The target is a VapC family toxin from a type II toxin-antitoxin system of Nevskiaceae; the sequence shown may be one domain of it. Its site combines helices and loops, with hydrophobic and charged side chains.

Target: MAVAVVDCSAFIACTLPDERPPPALPQALARVDFVVPALWPTEVANALWVALRKGRADDITLEVARRSLRSRTIEIEPSSIDRSLGDTLALAQRHQLTVYDASYLELALRRRIPLATLDEALAAAAAKVGVARL

Starting 90-residue minibinder: SDEEDIEFFRRLLERIEEREGDDSQAYGFAARLVSLADAGNATEDEIDDVFDDYLEALDGPENDIPASAQAPLQVIYHDLKAIARRRAAA

Co-folded model of the target and the binder:
Amino acid sequence: MAVAVVDCSAFIACTLPDERPPPALPQALARVDFVVPALWPTEVANALWVALRKGRADDITLEVARRSLRSRTIEIEPSSIDRSLGDTLALAQRHQLTVYDASYLELALRRRIPLATLDEALAAAAAKVGVARL
Amino acid sequence: SDEEDIEFFRRLLERIEEREGDDSQAYGFAARLVSLADAGNATEDEIDDVFDDYLEALDGPENDIPASAQAPLQVIYHDLKAIARRRAAA
Repeated sequence: MAVAVVDCSAFIACTLPDERPPPALPQALARVDFVVPALWPTEVANALWVALRKGRADDITLEVARRSLRSRTIEIEPSSIDRSLGDTLALAQRHQLTVYDASYLELALRRRIPLATLDEALAAAAAKVGVARL
Repeated sequence: SDEEDIEFFRRLLERIEEREGDDSQAYGFAARLVSLADAGNATEDEIDDVFDDYLEALDGPENDIPASAQAPLQVIYHDLKAIARRRAAA
């Protein structure tokens, strides 16, 4: 199975019923195992909770999300102070990203794997450093 | 349990019907998978055949399957295959 870094926005867009992701994205995500930073599970849980509060999701949507995540391999990269204050922060400064977005870019760059994101600033930074977009 | 999973697949089929109608591609594929689940003896090959047709339809010129139906269909496919594997191993 191919692997990719999948940011929270890309996963959520393929899960919430009112999202309109790029047509190829849901199928592309179905064909990869995920590699994600340590904060990713918290980001996904928060996005689903926000969607529930706003009436954009219900118990069926939440169970689809849970089952989608259980059915695949998700590699969660441990956090590292040295990496966060080193390469990740340097990428954030160079490309004017949040440190959270830069952590996705750093992971994709270090692992030499594609990055799935719907954040245009992150996608632009990925293109500049030679990280393929999933 | 397998029965709880199959009941959830039926709920997903109902949700797809509500959103897309019973004449939609999404409903048709979900109904084929749920029918295999209800039969209780589907093989992995039979389940794969339905999903291969689904993937072909997604790439086809008449694809009208919304992104909102794709996650539910993938869930039914993966979880039904897990059931079939467990039954074959027993």

Every structure here is a computed model, and every outcome is a prediction rather than a measurement. Each step makes one substitution in the binder and compares it with the reference, the best design so far.

## Step 1: Ser68

Problem: Binder Ser68, in helix 4, rests against target Pro17. What does changing serine 68 to tyrosine do?

Solution: Predicted affinity is essentially unchanged, and the reference stays. The ring meets the same proline and finds no new partner.

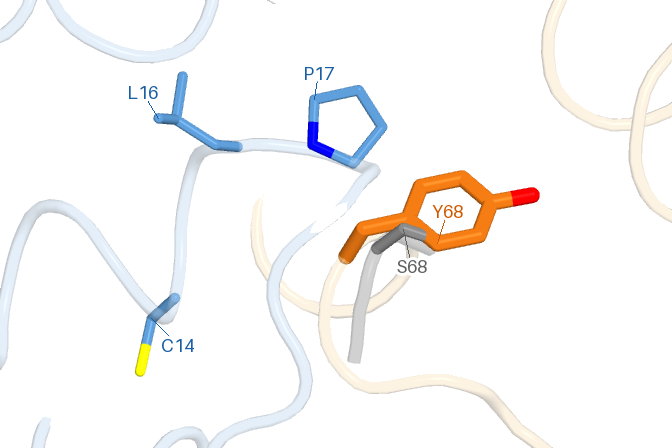
Serine 68 to tyrosine near target Leu16 and Pro17, with the old side chain gray, the new one orange and target residues blue. Only one of the repeated predictions is pictured each time, with dashes for its possible hydrogen bonds; some don't hold up in repeat predictions, and the text doesn't count them.

## Step 2: Phe8

Problem: Binder Phe8, in helix 1, lies against target Ile60, Glu63, Val64 and Arg67. How does phenylalanine 8 to alanine fare?

Solution: It is predicted to weaken binding greatly and is dropped. Alanine only grazes Glu63 and Arg67, and binder Arg11 switches its salt bridge from target Asp59 to Glu63. A methyl group probably leaves uncovered the surface the ring buried.

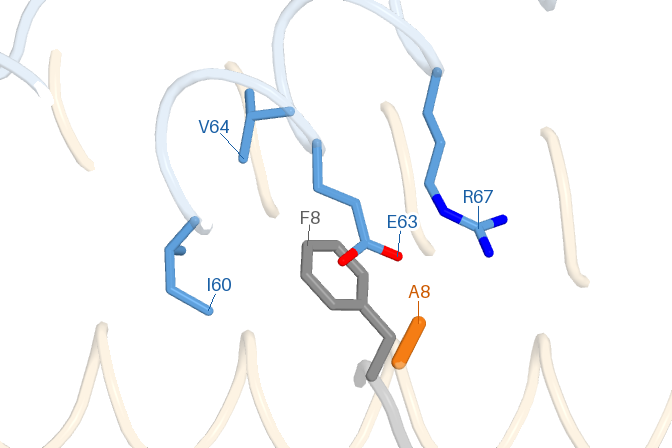
Phenylalanine 8 to alanine, with target Ile60, Glu63, Val64 and Arg67.

## Step 3: Pro72

Problem: Binder Pro72, in helix 4, just brushes target Val64. What follows from proline 72 to methionine?

Solution: Predicted affinity increases, and this design becomes the reference. Methionine also only brushes Val64, while binder Ala67 gains contact with target Pro26. Replacing a rigid proline may let the helix settle differently.

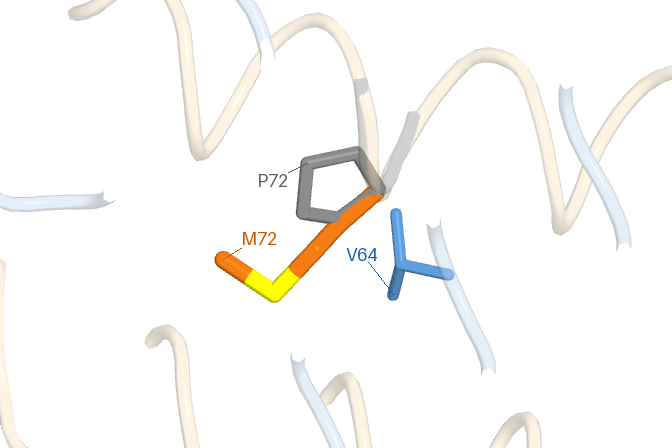
Proline 72 to methionine beside target Val64.

## Step 4: Ala67

Problem: Binder Ala67, in helix 4, nestles among target Cys14, Pro21 and Pro26. What happens with alanine 67 to aspartate?

Solution: The variant is a much poorer predicted binder and is discarded. Aspartate keeps the prolines but loses Cys14. This nonpolar nook probably suits neither its extra size nor its charge.

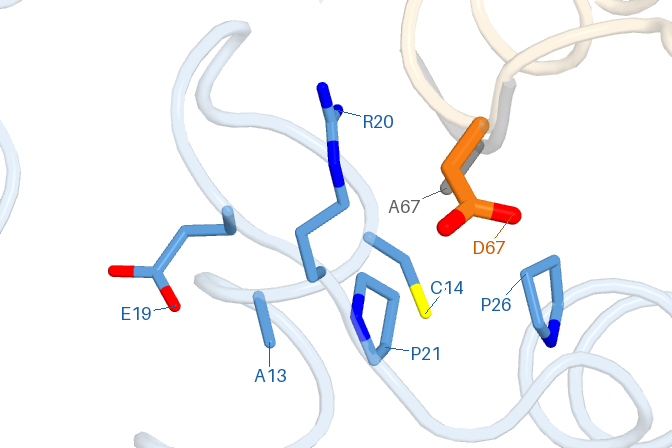
Alanine 67 to aspartate among target Cys14, Pro21 and Pro26.

## Step 5: Met72

Problem: Binder Met72 makes only light contact with target Val64. How does methionine 72 to leucine compare?

Solution: Predicted affinity decreases, so methionine stays. Leucine actually sits more firmly against Val64, so the contacts do not explain the result.

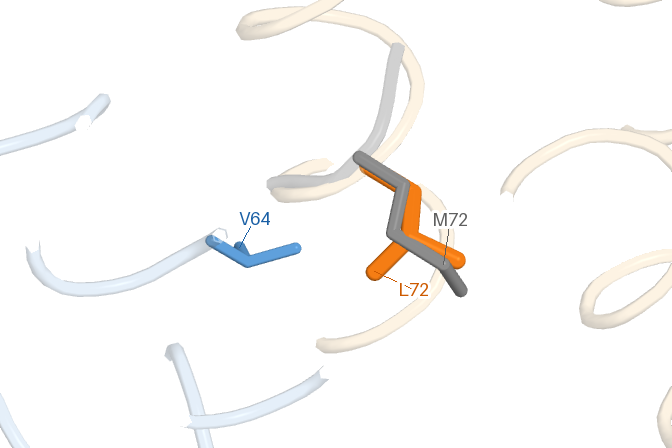
Methionine 72 to leucine beside target Val64.

## Step 6: Gln74

Problem: Binder Gln74, in helix 4, skims target Pro26 and Ala30. What is the effect of glutamine 74 to glutamate?

Solution: Predicted binding holds about level, and glutamine is retained. Glutamate makes no lasting target contact, suggesting that the original touches contribute little.

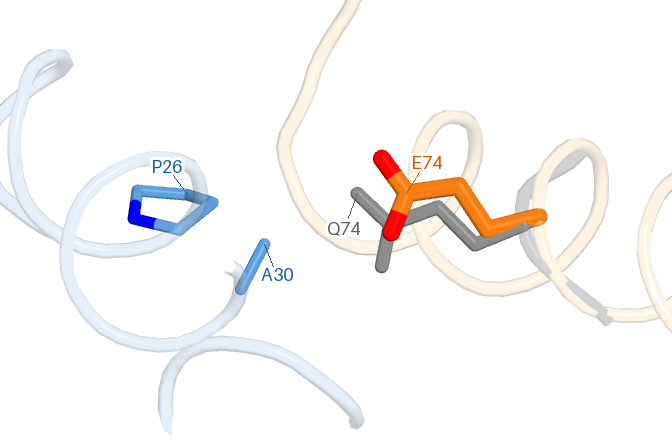
Glutamine 74 to glutamate near target Pro26 and Ala30.

## Step 7: Phe8

Problem: Binder Phe8 covers target Ile60, Glu63, Val64 and Arg67. What does adding a hydroxyl, phenylalanine 8 to tyrosine, do?

Solution: The substitution is predicted to weaken binding and is not kept. Tyrosine hydrogen-bonds to the backbone of Ile60 and Val64, but binder Leu12 loses Val64 and binder Arg11 loses its salt bridge to target Asp59. Accommodating the hydroxyl seems to cost more than it returns.

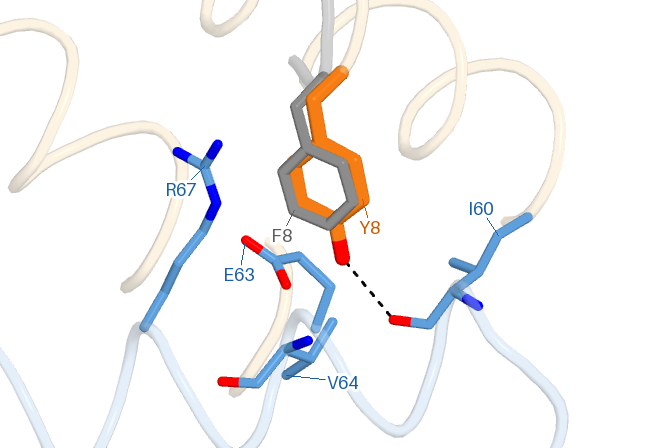
Phenylalanine 8 to tyrosine, with target Ile60, Glu63, Val64 and Arg67.

## Step 8: Asp79

Problem: Binder Asp79, in helix 4, forms salt bridges with target Arg67 and Arg70. How does aspartate 79 to asparagine fare?

Solution: This is a poorer predicted binder, so aspartate remains. Asparagine offers just a hydrogen bond to Arg67, and binder Phe8 loses target Ile60. The shapes are similar, so the missing charge is the likely cause.

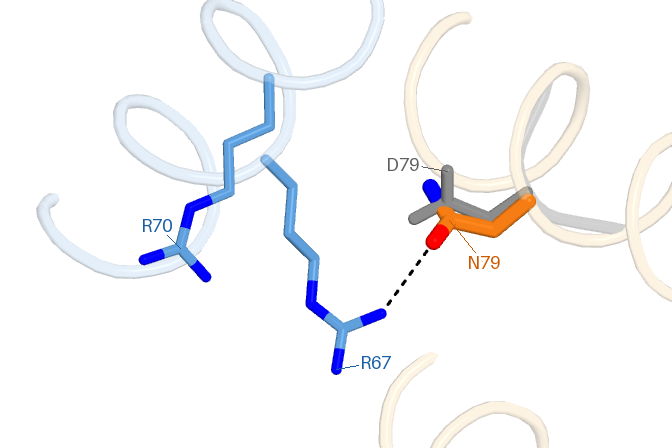
Aspartate 79 to asparagine near target Arg67 and Arg70.

## Step 9: Val75

Problem: Binder Val75, in helix 4, sits against target Val64 and Arg67. What comes of valine 75 to glutamate?

Solution: Predicted affinity decreases sharply, and the reference stands. Glutamate touches target Arg67 and Ser68 and hydrogen-bonds to that serine's backbone, but gives up Val64. Polar contact apparently cannot replace the snug hydrophobic fit.

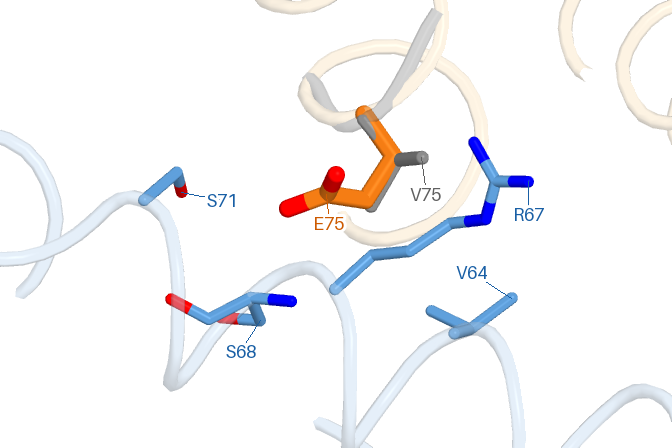
Valine 75 to glutamate, with target Val64, Arg67, Ser68 and Ser71.

## Step 10: Ser68

Problem: Binder Ser68 still touches target Pro17. What does serine 68 to tyrosine do now that the binder carries Met72?

Solution: It is predicted to strengthen binding, giving a new reference. Tyrosine lies against Pro17, and binder Arg19 gains a hydrogen bond to that proline's backbone. Since the same substitution was neutral in step 1, its benefit may depend on how Met72 positions the helix.

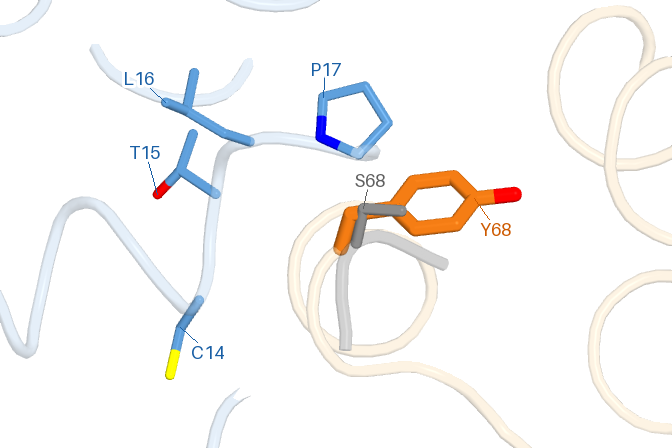
Serine 68 to tyrosine near target Cys14, Thr15, Leu16 and Pro17.

## Step 11: Val75

Problem: Binder Val75 contacts target Val64, Arg67 and Ser68. How does valine 75 to isoleucine compare?

Solution: Isoleucine makes a poorer predicted binder and is set aside. It keeps target Val64 and Arg67 but loses the serine, while binder Phe8 and Leu12 both lose Val64. One extra carbon may be enough to crowd this cluster.

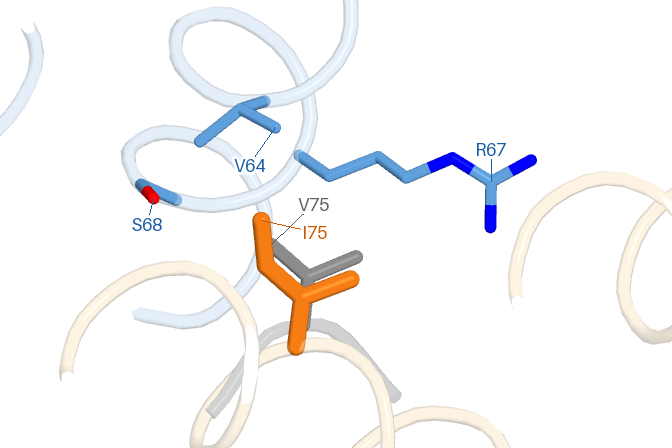
Valine 75 to isoleucine, with target Val64, Arg67 and Ser68.

## Step 12: Phe8

Problem: Binder Phe8 now rests on target Glu63, Val64 and Arg67. What results from phenylalanine 8 to aspartate?

Solution: Predicted affinity decreases steeply, so phenylalanine stays. Aspartate forms a salt bridge with Arg67 but sits near the like-charged Glu63, and binder Arg11 loses target Ile60. Repulsion probably adds to the cost of losing the ring.

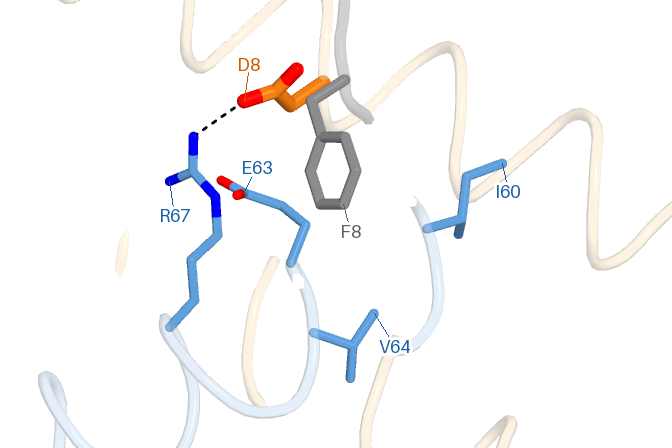
Phenylalanine 8 to aspartate, with target Ile60, Glu63, Val64 and Arg67.

## Step 13: Leu12

Problem: Binder Leu12, in helix 1, leans on target Val64. What happens with leucine 12 to arginine?

Solution: This is predicted to weaken binding severely and is rejected. The modelled complex is too uncertain to assign new contacts. Plausibly, a long charged side chain disrupts the hydrophobic cluster around Val64.

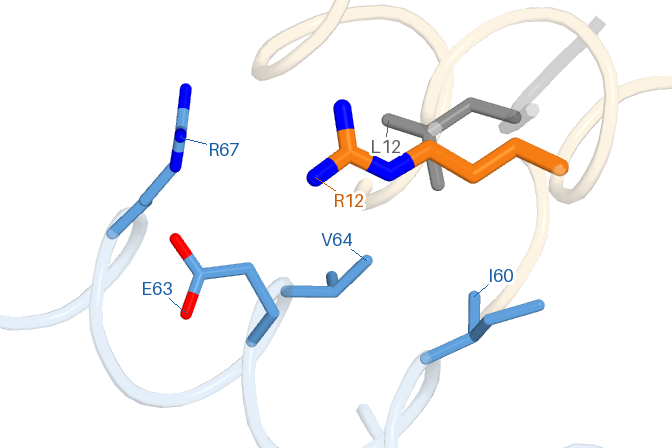
Leucine 12 to arginine, with target Ile60, Glu63, Val64 and Arg67.

## Step 14: Asp23

Problem: Binder Asp23 lies in a loop, without persistent target contact. What does aspartate 23 to glutamine do?

Solution: Predicted affinity hardly moves, and the reference is unchanged. Glutamine also stays clear of the target, which likely explains the indifference.

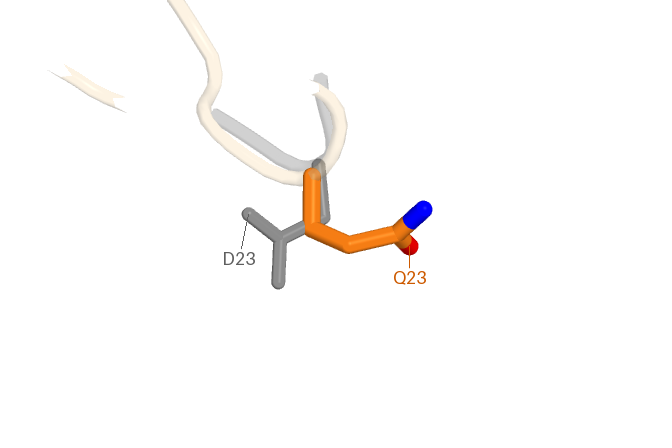
Aspartate 23 to glutamine, with no target residue close enough to draw.

## Step 15: Phe8

Problem: Binder Phe8 spans target Glu63, Val64 and Arg67. What is the effect of phenylalanine 8 to glycine?

Solution: The result is a far poorer predicted binder and is not carried forward. Glycine has no stable target contact, and binder Arg11 loses target Asp59 and Ile60. The ring's packing is gone, and glycine may also loosen the helix.

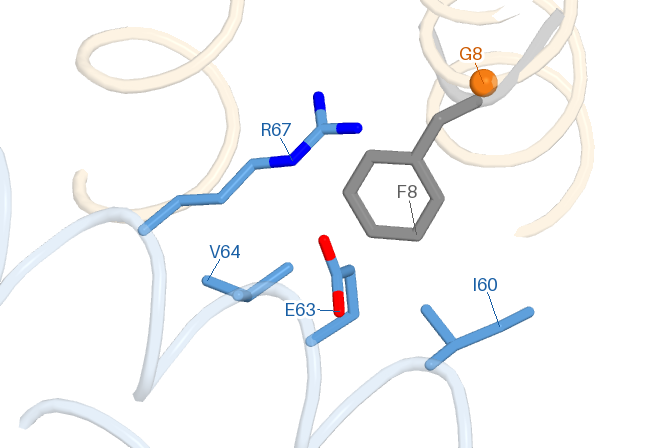
Phenylalanine 8 to glycine, with target Ile60, Glu63, Val64 and Arg67.

## Step 16: Ala67

Problem: Binder Ala67 sits against target Cys14, Pro21 and Pro26. How does alanine 67 to methionine fare?

Solution: Predicted affinity decreases greatly, so alanine remains. Methionine trades Cys14 for target Pro23. Binder Asp79 gains a salt bridge to target Arg70, but binder Arg19 loses its hydrogen bond to target Pro17, and binder Leu58 and Asp59 lose target Gln27 and Arg31, respectively. With aspartate also disfavored, limited room is the likely explanation.

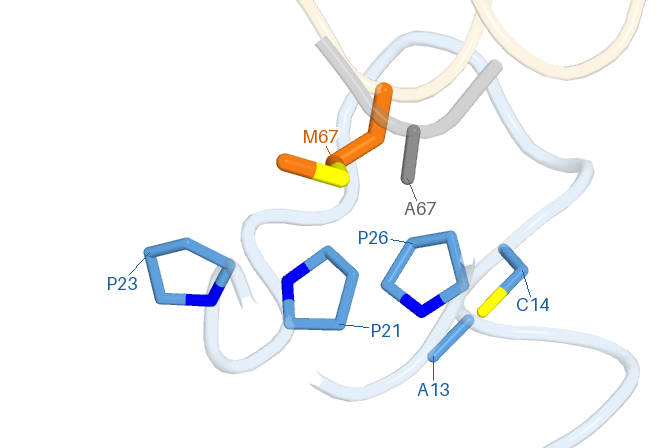
Alanine 67 to methionine among target Cys14, Pro21, Pro23 and Pro26.

## What the target wants

The best design comes from step 10 and carries proline 72 to methionine and serine 68 to tyrosine. It is a much better predicted binder than the start, with a confidently modelled interface.

Final binder: SDEEDIEFFRRLLERIEEREGDDSQAYGFAARLVSLADAGNATEDEIDDVFDDYLEALDGPENDIPAYAQAMLQVIYHDLKAIARRRAAA

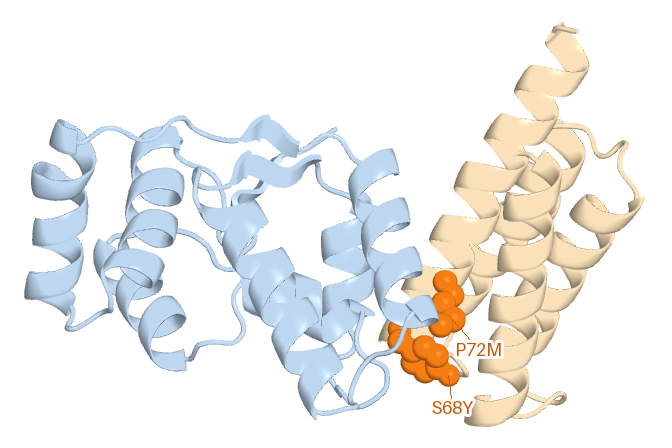
The final complex, with the target pale blue, the binder pale orange and side chains that differ from the start as orange spheres.

The predictions favor a closely fitted hydrophobic cluster around target Val64: on the binder, a phenylalanine ring at 8, leucine at 12, compact valine at 75 and methionine at 72. Along the target's proline-rich stretch, they favor a small alanine at binder position 67 and, with Met72 present, tyrosine at 68 against target Pro17.

Complementary charges border this cluster, and the predictions favor an acid at binder position 79 facing target Arg67. Binder Asp5, Arg11, Arg15 and Asp59 pair with target Arg67, Asp59, Asp58 and Arg31, respectively, though none is tested by substitution. Binder positions 23 and 74 tolerate the changes tried.

The predictions argue against charge at binder positions 8, 12, 67 and 75, extra bulk at 67 and 75, and shrinking or hydroxylating Phe8. A new hydrogen bond or salt bridge is not expected to compensate for disturbing the hydrophobic fit.